Side-chain substitutions in a nanobody against a DUF5659 domain

The target is the DUF5659 domain-containing protein from Candidatus Kaiserbacteria bacterium CG17_big_fil_post_rev_8_21_14_2_50_51_7.

Target sequence: MTTDLTIKDIYFCSALLTMGAELDSVDRRDPQHIRFKFKGGDELKEIESEWINGTLTGSLSDYAESIRKIKSLIHARE

Starting nanobody binder, numbered sequentially rather than by an antibody scheme: QVQLQESGGGLVQAGGSLRLSCAASGSISSGYLVGWYRQAPGKQREFVAISGSSFPEYAGSVKGRFTISRDNAKNTVYLQMNSLEPEDTAVYYCNVFRRGSNYWGQGTQVTVSA

Here is the predicted structure of the unmutated complex.
Amino acid sequence: MTTDLTIKDIYFCSALLTMGAELDSVDRRDPQHIRFKFKGGDELKEIESEWINGTLTGSLSDYAESIRKIKSLIHARE
Amino acid sequence: QVQLQESGGGLVQAGGSLRLSCAASGSISSGYLVGWYRQAPGKQREFVAISGSSFPEYAGSVKGRFTISRDNAKNTVYLQMNSLEPEDTAVYYCNVFRRGSNYWGQGTQVTVSA
Repeated sequence: MTTDLTIKDIYFCSALLTMGAELDSVDRRDPQHIRFKFKGGDELKEIESEWINGTLTGSLSDYAESIRKIKSLIHARE
Repeated sequence: QVQLQESGGGLVQAGGSLRLSCAASGSISSGYLVGWYRQAPGKQREFVAISGSSFPEYAGSVKGRFTISRDNAKNTVYLQMNSLEPEDTAVYYCNVFRRGSNYWGQGTQVTVSA
């Protein structure tokens, strides 16, 4: 069974993309509070734990590119 | 490593349609974000469309006229462009993104005459 995560924090969303998490959808029902839904299971829980604990690591340049991608999605127009 | 090759560009009159294709050399799965960007002379490359596993997003200037799709079995991404306008004239680039890595095609020219 896959447990999805719905995330508003753009920096955590960018970390998820950097780690290879699959972005499922973008919820724009509140345009001031866009939310990102990621498909996942136990892998997403592990990434989230490392993020919260300050132990998640990865390529800084990959993370910067992921931030640019998330910002693109935020500013996409319907 | 993914290599991308666009095709389907050309010259078209305003109001016309084109379908761009982007063939990928490696497997593209639902975990890849696939997209199209464009660059007009003297301008920065701008976002056109992006799709993940279950959603597409479009730039406001193309929404309702352009449709992104993909066929993962053929490792191909498409951009259907309808109701073309002269301001759509640009080199169109296919993009795939995974784990912070962008892969870009060489681009295909689209020219829309009035």

All structures and binding outcomes described here are computed predictions, not measurements.

The first candidate changes binder Asn95 to His, in CDR3, where the asparagine hydrogen-bonds to Lys69 on a target helix. The predicted result is a regression from the incumbent, which is the starting design. The variant cannot be placed reliably on the target. An imidazole ring is bulkier than an amide and may be unable to accept the lysine's hydrogen bond from the same position.

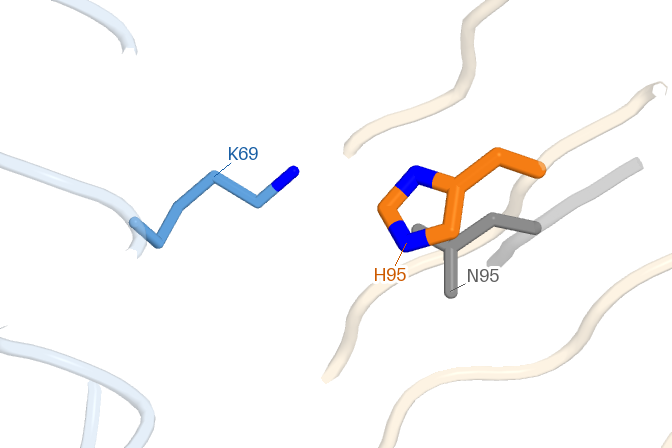
Asn95 to His beside target Lys69, with the old side chain in gray, the new one in orange and target residues in blue. The close-ups each come from a single predicted structure, whose polar contacts are dashed; some don't hold up in repeat predictions, and the text doesn't count them.

The next candidate combines Asn95 to Arg with Asn102 to His. These CDR3 asparagines hydrogen-bond to target Lys69 and Glu65, respectively. The computed effect is strongly unfavorable for binding, and the position of the binder becomes uncertain. Arginine would bring a positive charge up against the lysine, a plausible cost, although its share cannot be separated from that of the histidine.

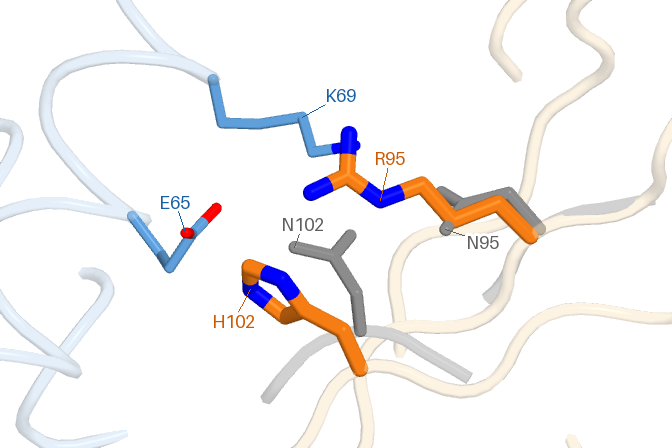
Asn95 to Arg and Asn102 to His, laid onto the earlier design's pose, with target Glu65 and Lys69.

In CDR1, binder Ser30 donates a hydrogen bond to Glu22 in a target loop. When Ser30 to Val is introduced, predicted affinity holds, and the starting design remains the incumbent. Valine rests against Glu22, while binder Ser53 loses its hydrogen bond to target Asp24. Nonpolar contact with the glutamate appears to serve about as well as the hydroxyl does.

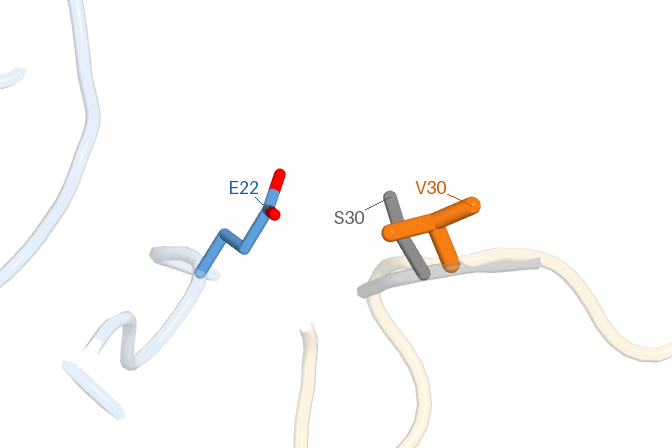
Ser30 to Val beside target Glu22.

Another candidate pairs Ser29 to Gly, at a CDR1 position without steady target contact, with Asn102 to Asp, which replaces the binder's partner for target Glu65. Compared with the incumbent, it produces looser predicted binding and no dependable model of the complex. Aspartate lacks the amide's hydrogen-bond donor and would repel the glutamate. Glycine may also make CDR1 more flexible, so either change could contribute.

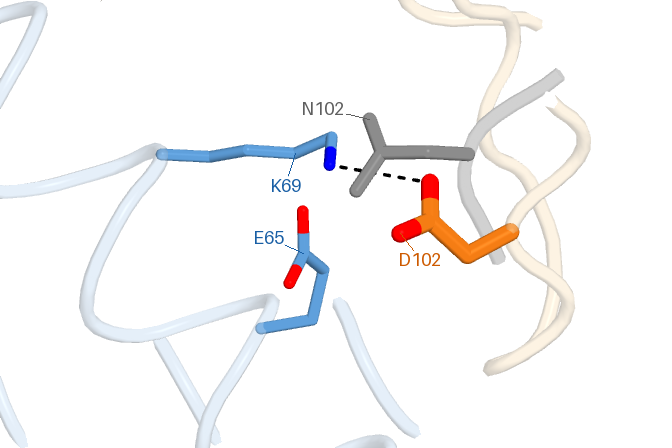
Asn102 to Asp with target Glu65 and Lys69.

The binder is next changed by Ser30 to Tyr and Ser101 to Lys. The first serine hydrogen-bonds to target Glu22, and the second, in CDR3, only grazes target Asp62. What follows is a predicted enhancement, and this candidate becomes the incumbent. Tyr30 lies against Glu22, while Lys101 reaches along Asp62 and forms a salt bridge with it. Pairing a charge with this helical aspartate is an attractive explanation, but neither substitution is tested alone.

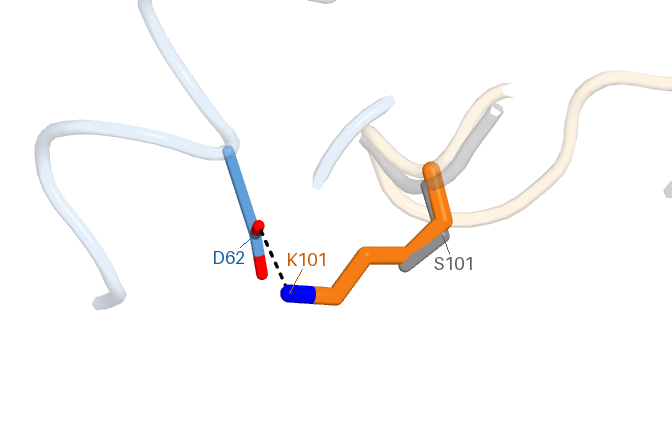
Ser101 to Lys beside target Asp62.

Leu33 to Val and Gly100 to Lys come together. In CDR1, the leucine contacts target Leu17, Leu23 and Lys69. In CDR3, the glycine lies lightly against target Leu17, Thr18, Asp62, Glu65 and Ser66. The candidate is a large predicted regression from the incumbent, with no well-defined binding arrangement. Valine may be too short to reach the leucine's partners, and lysine may find no room where the glycine sits, despite the acidic residues nearby.

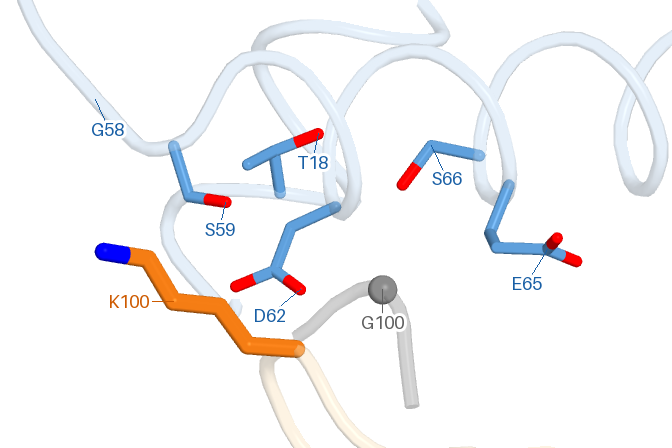
Gly100 to Lys, laid onto the earlier design's pose, with target residues including Thr18, Asp62, Glu65 and Ser66.

Tyr30 to Thr replaces the binder's ring beside target Glu22, and Gly100 to Asn adds a side chain facing the target's helices. The modelled effect is strongly unfavorable for binding, and the complex is left unresolved. Serine and valine, both similar to threonine, are accommodated at position 30, so suspicion falls mainly on crowding at position 100.

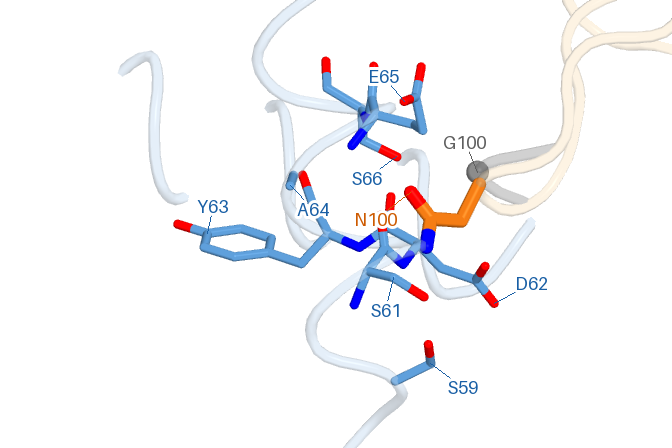
Gly100 to Asn, laid onto the earlier design's pose, with target residues including Asp62, Glu65 and Ser66.

Binder Ser54, in CDR2, hydrogen-bonds to both the backbone and the side chain of Asp24 on a target strand, while binder Asn95 engages target Lys69. When Ser54 to Arg and Asn95 to Trp are introduced together, predicted affinity falls sharply. No trustworthy placement emerges. The large indole probably disrupts the lysine's site, in keeping with the earlier replacements of Asn95, though this pair alone cannot establish that.

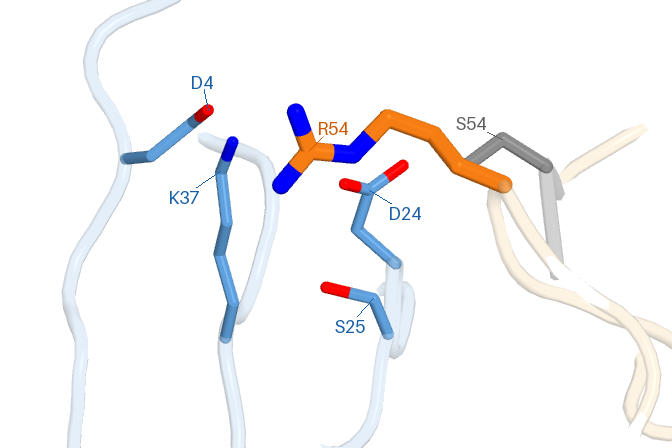
Ser54 to Arg, laid onto the earlier design's pose, with target Asp4, Asp24, Ser25 and Lys37.

A further candidate carries Gly31 to Ile and Leu33 to Ile, both in CDR1. The glycine just brushes target Glu22, and the leucine meets target Leu17, Leu23 and Lys69. Against the incumbent, the pair produces looser computed binding. Ile31 gains contact with Glu22, and Ile33 keeps the target leucines but no longer reaches Lys69. Branching closer to the backbone may spoil the fit at position 33, or the loop may miss the freedom of its glycine.

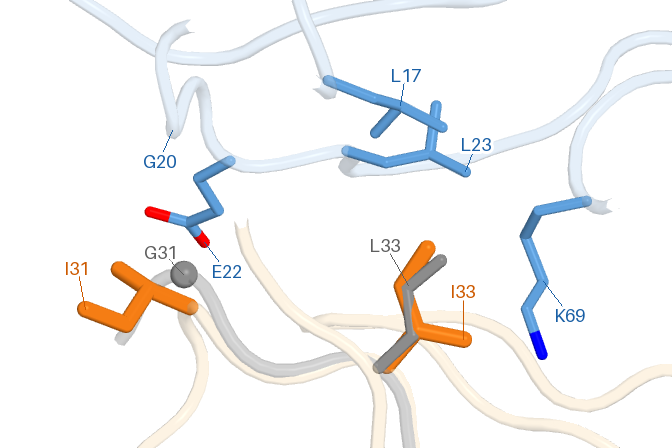
Gly31 to Ile and Leu33 to Ile with target Leu17, Gly20, Glu22, Leu23 and Lys69.

The binder is then changed by Leu33 to Val and Gly100 to Phe, shortening the side chain beside target Leu17, Leu23 and Lys69 and placing a ring where the glycine skims the target's helices. Severe impairment is predicted, and the binder finds no convincing position. An aromatic group does no better than the polar ones at position 100, which suggests a problem of space, although the valine again confounds the comparison.

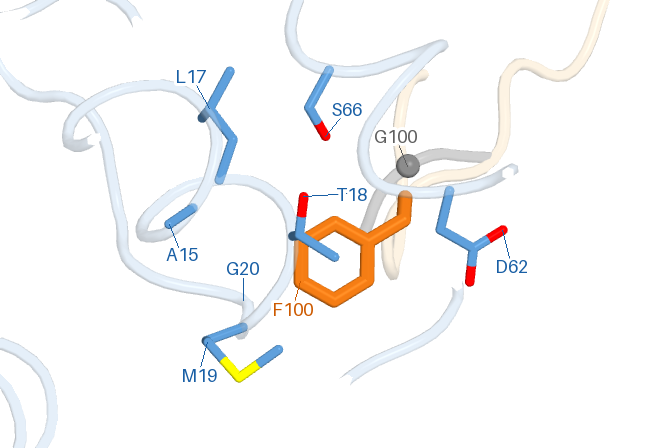
Gly100 to Phe, laid onto the earlier design's pose, with target residues including Leu17, Thr18, Asp62 and Ser66.

Pro56 to Ala alters a CDR2 residue that has no steady contact with the target. The candidate is a predicted improvement and becomes the incumbent, retaining Tyr30 and Lys101. Alanine makes no steady contact either, but neighboring binder Glu57 now touches target Ala76. Removing the proline ring may let the backbone settle more comfortably, so the benefit appears to be indirect.

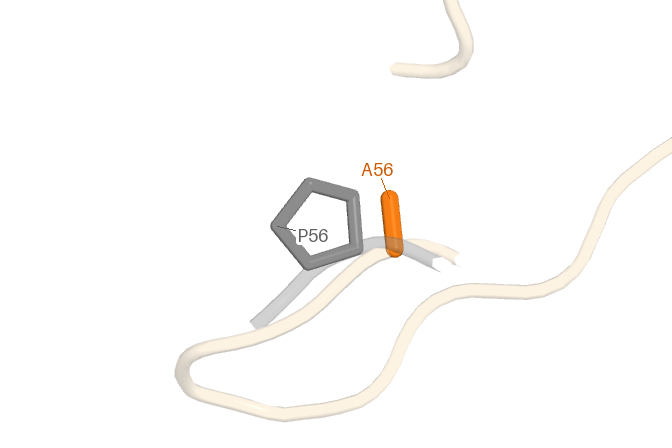
Pro56 to Ala, with no target residue close enough to be drawn.

Leu33 to Glu and Phe97 to Asn are tried together. In this incumbent, the leucine contacts target Leu23 and Lys69, and the CDR3 phenylalanine lies against target Leu17, Glu65, Ser66 and Lys69. The predicted effect is strongly unfavorable, leaving the binding arrangement in doubt. Glutamate could in principle pair with the lysine, but the two substitutions remove much of the hydrophobic surface that covers this patch, and burying polar groups there is probably costly.

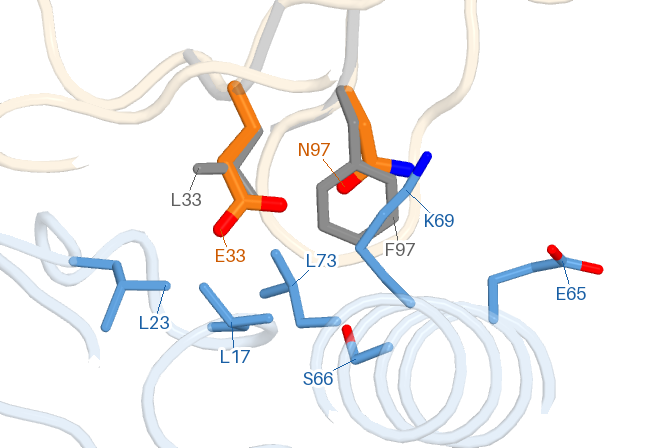
Leu33 to Glu and Phe97 to Asn, laid onto the earlier design's pose, with target Leu17, Leu23, Glu65, Ser66, Lys69 and Leu73.

Binder Arg99, also in CDR3, hydrogen-bonds to the backbone of target Met19 and rests against Met19 and Gly20. When Arg99 to Asn accompanies Phe97 to Asp, which removes the ring over target Leu17 and Lys69, modelled affinity falls. Asp97 forms a salt bridge with Lys69, but Asn99 only skims target Leu17, Thr18 and Gly20. The binder shifts, gaining contacts with target Ser72, Leu73 and Glu78 while CDR2 loses some with Glu22, Asp24 and Val26. The new ion pair apparently does not repay the lost packing and hydrogen bonding.

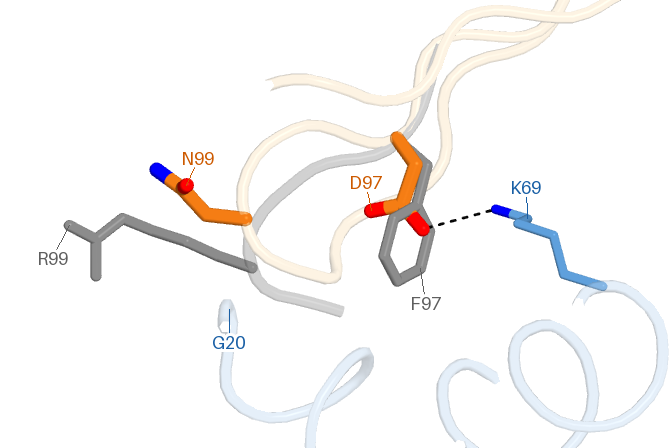
Phe97 to Asp and Arg99 to Asn with target Gly20 and Lys69, the old binder laid onto the new pose.

Ser54 to Arg now appears alone, replacing a serine that touches target Asp24 and bonds to its backbone and side chain. Compared with the incumbent, it produces equivalent predicted binding and is not carried forward. Arg54 keeps the backbone-to-backbone hydrogen bond and forms a salt bridge with Asp24, but also approaches the like charge of target Lys37, which may offset the gain. This tolerance points to Trp95 as the likelier cause of the earlier paired loss.

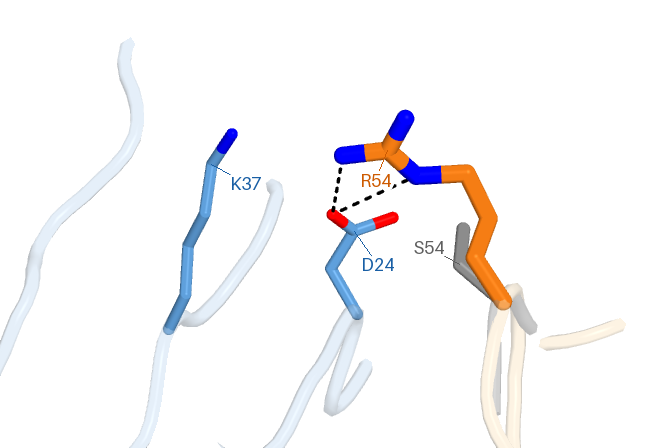
Ser54 to Arg with target Asp24 and Lys37.

The binder is changed by Tyr30 to Trp and Ser54 to Asp. The tyrosine now only brushes target Glu22, and the serine is bonded to target Asp24. No net effect on binding is predicted, so the incumbent stays. Trp30 makes fuller contact with Glu22, while Asp54 preserves the backbone hydrogen bond despite sitting near the like charge of Asp24. The two effects could cancel, but tolerance of either charge at position 54 suggests that its side chain matters little.

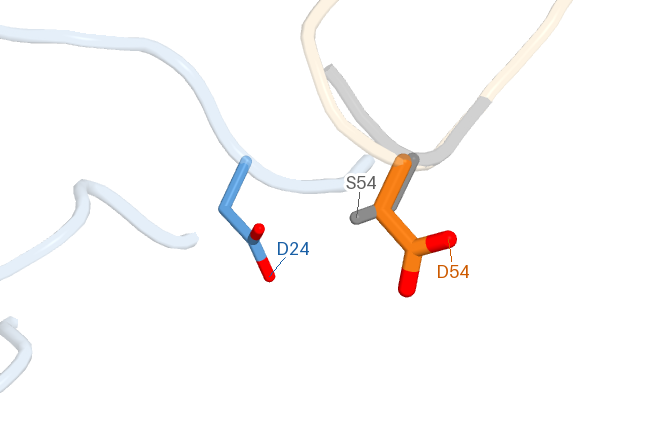
Ser54 to Asp beside target Asp24.

Gly100 to Ile is combined with Lys101 to Ser, altering both the glycine beside the target's helices and the lysine paired with target Asp62. The candidate is a large computed regression, with no credible placement on the target. Reverting to serine forfeits the salt bridge, but the starting design has a defined interface with that serine, so the branched side chain at position 100 is the more likely obstacle.

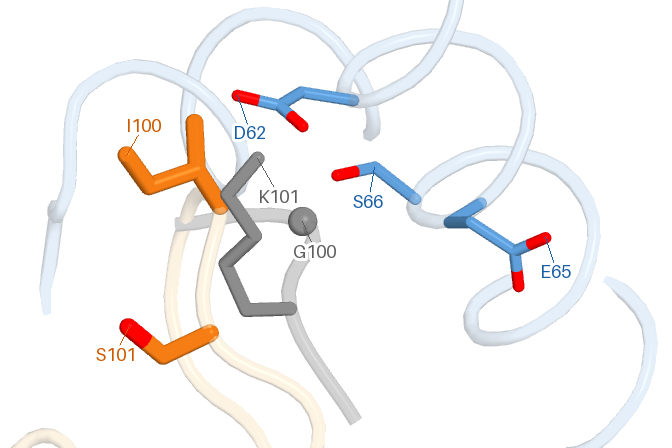
Gly100 to Ile and Lys101 to Ser, laid onto the earlier design's pose, with target Asp62, Glu65 and Ser66.

Gly100 to Leu is made by itself, at the binder residue that lightly touches target Leu17, Thr18, Asp62, Glu65 and Ser66. The predicted effect is strongly unfavorable for binding, and the complex again becomes uncertain. Here the loss belongs to position 100 alone, and it agrees with the candidates carrying Lys, Asn, Phe or Ile there. The glycine's light contacts probably mark a close approach with no space to fill, or a backbone turn that other residues adopt poorly.

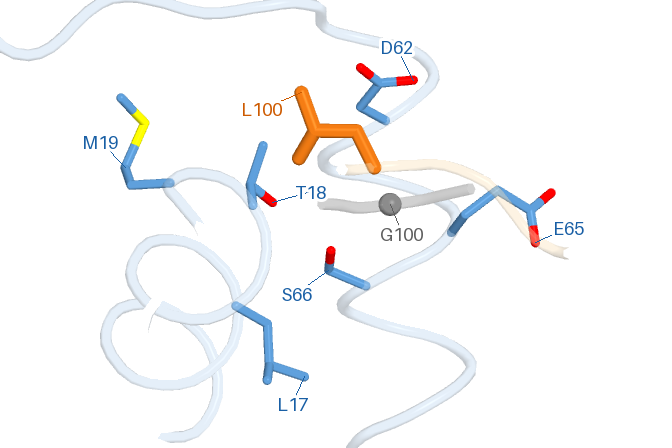
Gly100 to Leu, laid onto the earlier design's pose, with target Leu17, Thr18, Met19, Asp62, Glu65 and Ser66.

Phe97 to Asp returns alongside Arg99 to Lys, replacing the ring over target Leu17 and Lys69 and the arginine bonded to the backbone of target Met19. With both in the binder, predicted affinity falls. Asp97 contacts Lys69 and forms a salt bridge with it, while Lys99 merely grazes target Leu17, Thr18 and Gly20. Binder Leu33 loses its hold on target Leu23 and Lys69 as other contacts develop at target Ser72 and Leu73. Keeping a positive charge at position 99 does not rescue the aspartate variant, which leaves the missing ring, the missing guanidinium or both as likely causes.

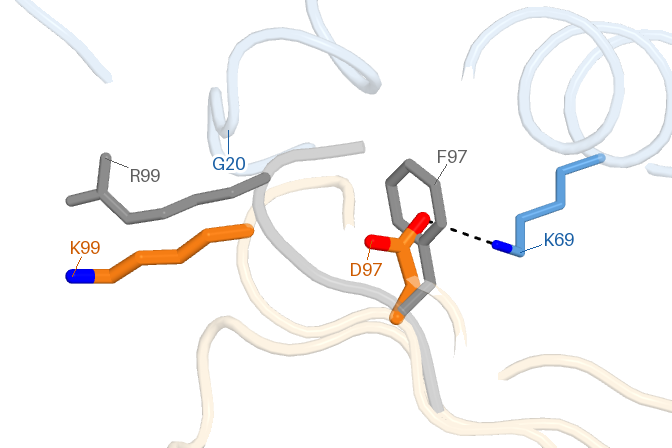
Phe97 to Asp and Arg99 to Lys with target Gly20 and Lys69, the old binder laid onto the new pose.

Tyr30 to Val and Tyr32 to Asp replace two CDR1 rings, the first in slight contact with target Glu22 and the second without a steady partner. Compared with the incumbent, the pair produces tighter predicted binding and is adopted. Val30 sits against Glu22, and Asp32 makes no steady contact. Binder Ser54 loses its backbone-to-backbone bond with target Asp24, and binder Glu57 leaves target Ala76. These contacts do not explain the gain, which cannot be assigned to either substitution.

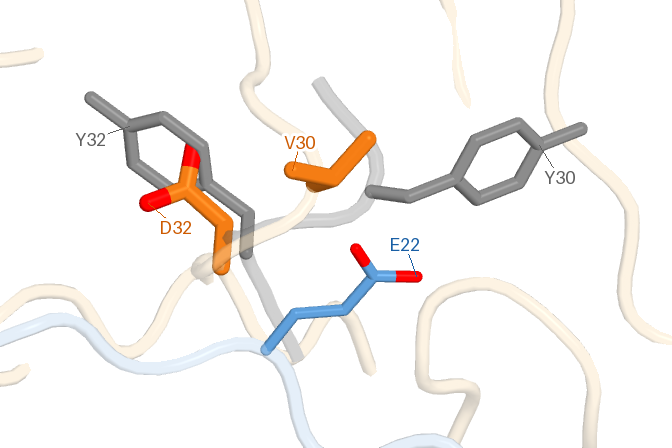
Tyr30 to Val and Tyr32 to Asp, with target Glu22.

This candidate is the best overall. It differs from the start by Ser30 to Val, Tyr32 to Asp, Pro56 to Ala and Ser101 to Lys, and it is predicted to bind far better, through a confidently modelled interface.

Final binder sequence: QVQLQESGGGLVQAGGSLRLSCAASGSISVGDLVGWYRQAPGKQREFVAISGSSFAEYAGSVKGRFTISRDNAKNTVYLQMNSLEPEDTAVYYCNVFRRGKNYWGQGTQVTVSA

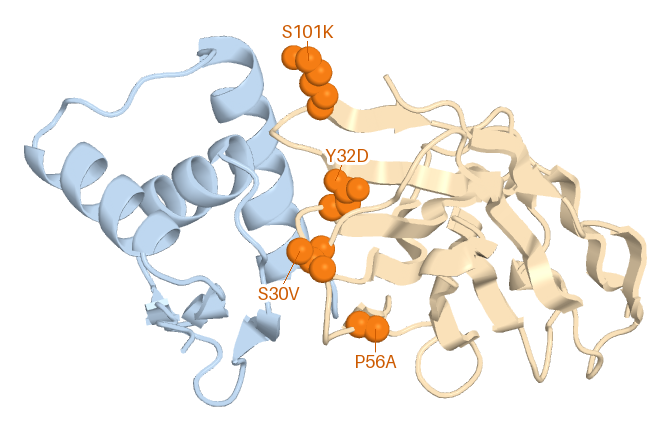
The whole final complex, with the target in pale blue, the binder in pale orange and the side chains that differ from the start as orange spheres.

The predictions favor a binder that surrounds target Lys69 with both neutral hydrogen-bonding groups and hydrophobic surface. Binder Tyr37, Asn95 and Asn102 supply the hydrogen bonds, with Asn102 also engaging target Glu65, while binder Leu33 and Phe97 cover the lysine and target Leu17. Beside them, the favored CDR3 has Arg99 reaching the backbone of target Met19, glycine at position 100, and Lys101 paired with target Asp62.

The rest of the modelled interface rests largely on residues never varied, so their importance is inferred from contacts alone. Binder Phe55 spans target Leu23 through Val26 and joins binder Ile50 against target Leu73. Binder Phe47 covers target Ala76, binder Ser53 bonds to target Glu22, and binder Glu57 pairs with target Arg28 and Arg77, the latter also lying near the like charge of binder Lys63. Binder positions 30 and 54 accept varied side chains, and the best design has Asp32 and Ala56 just outside the contact surface.

The predictions argue most clearly against replacing binder Gly100 or enlarging Asn95. With less certainty, because the changes come in pairs, they also disfavor an acid at position 102, departures from Leu33 or Arg99, and giving up the ring of Phe97 for a polar group, even one that forms a salt bridge with target Lys69.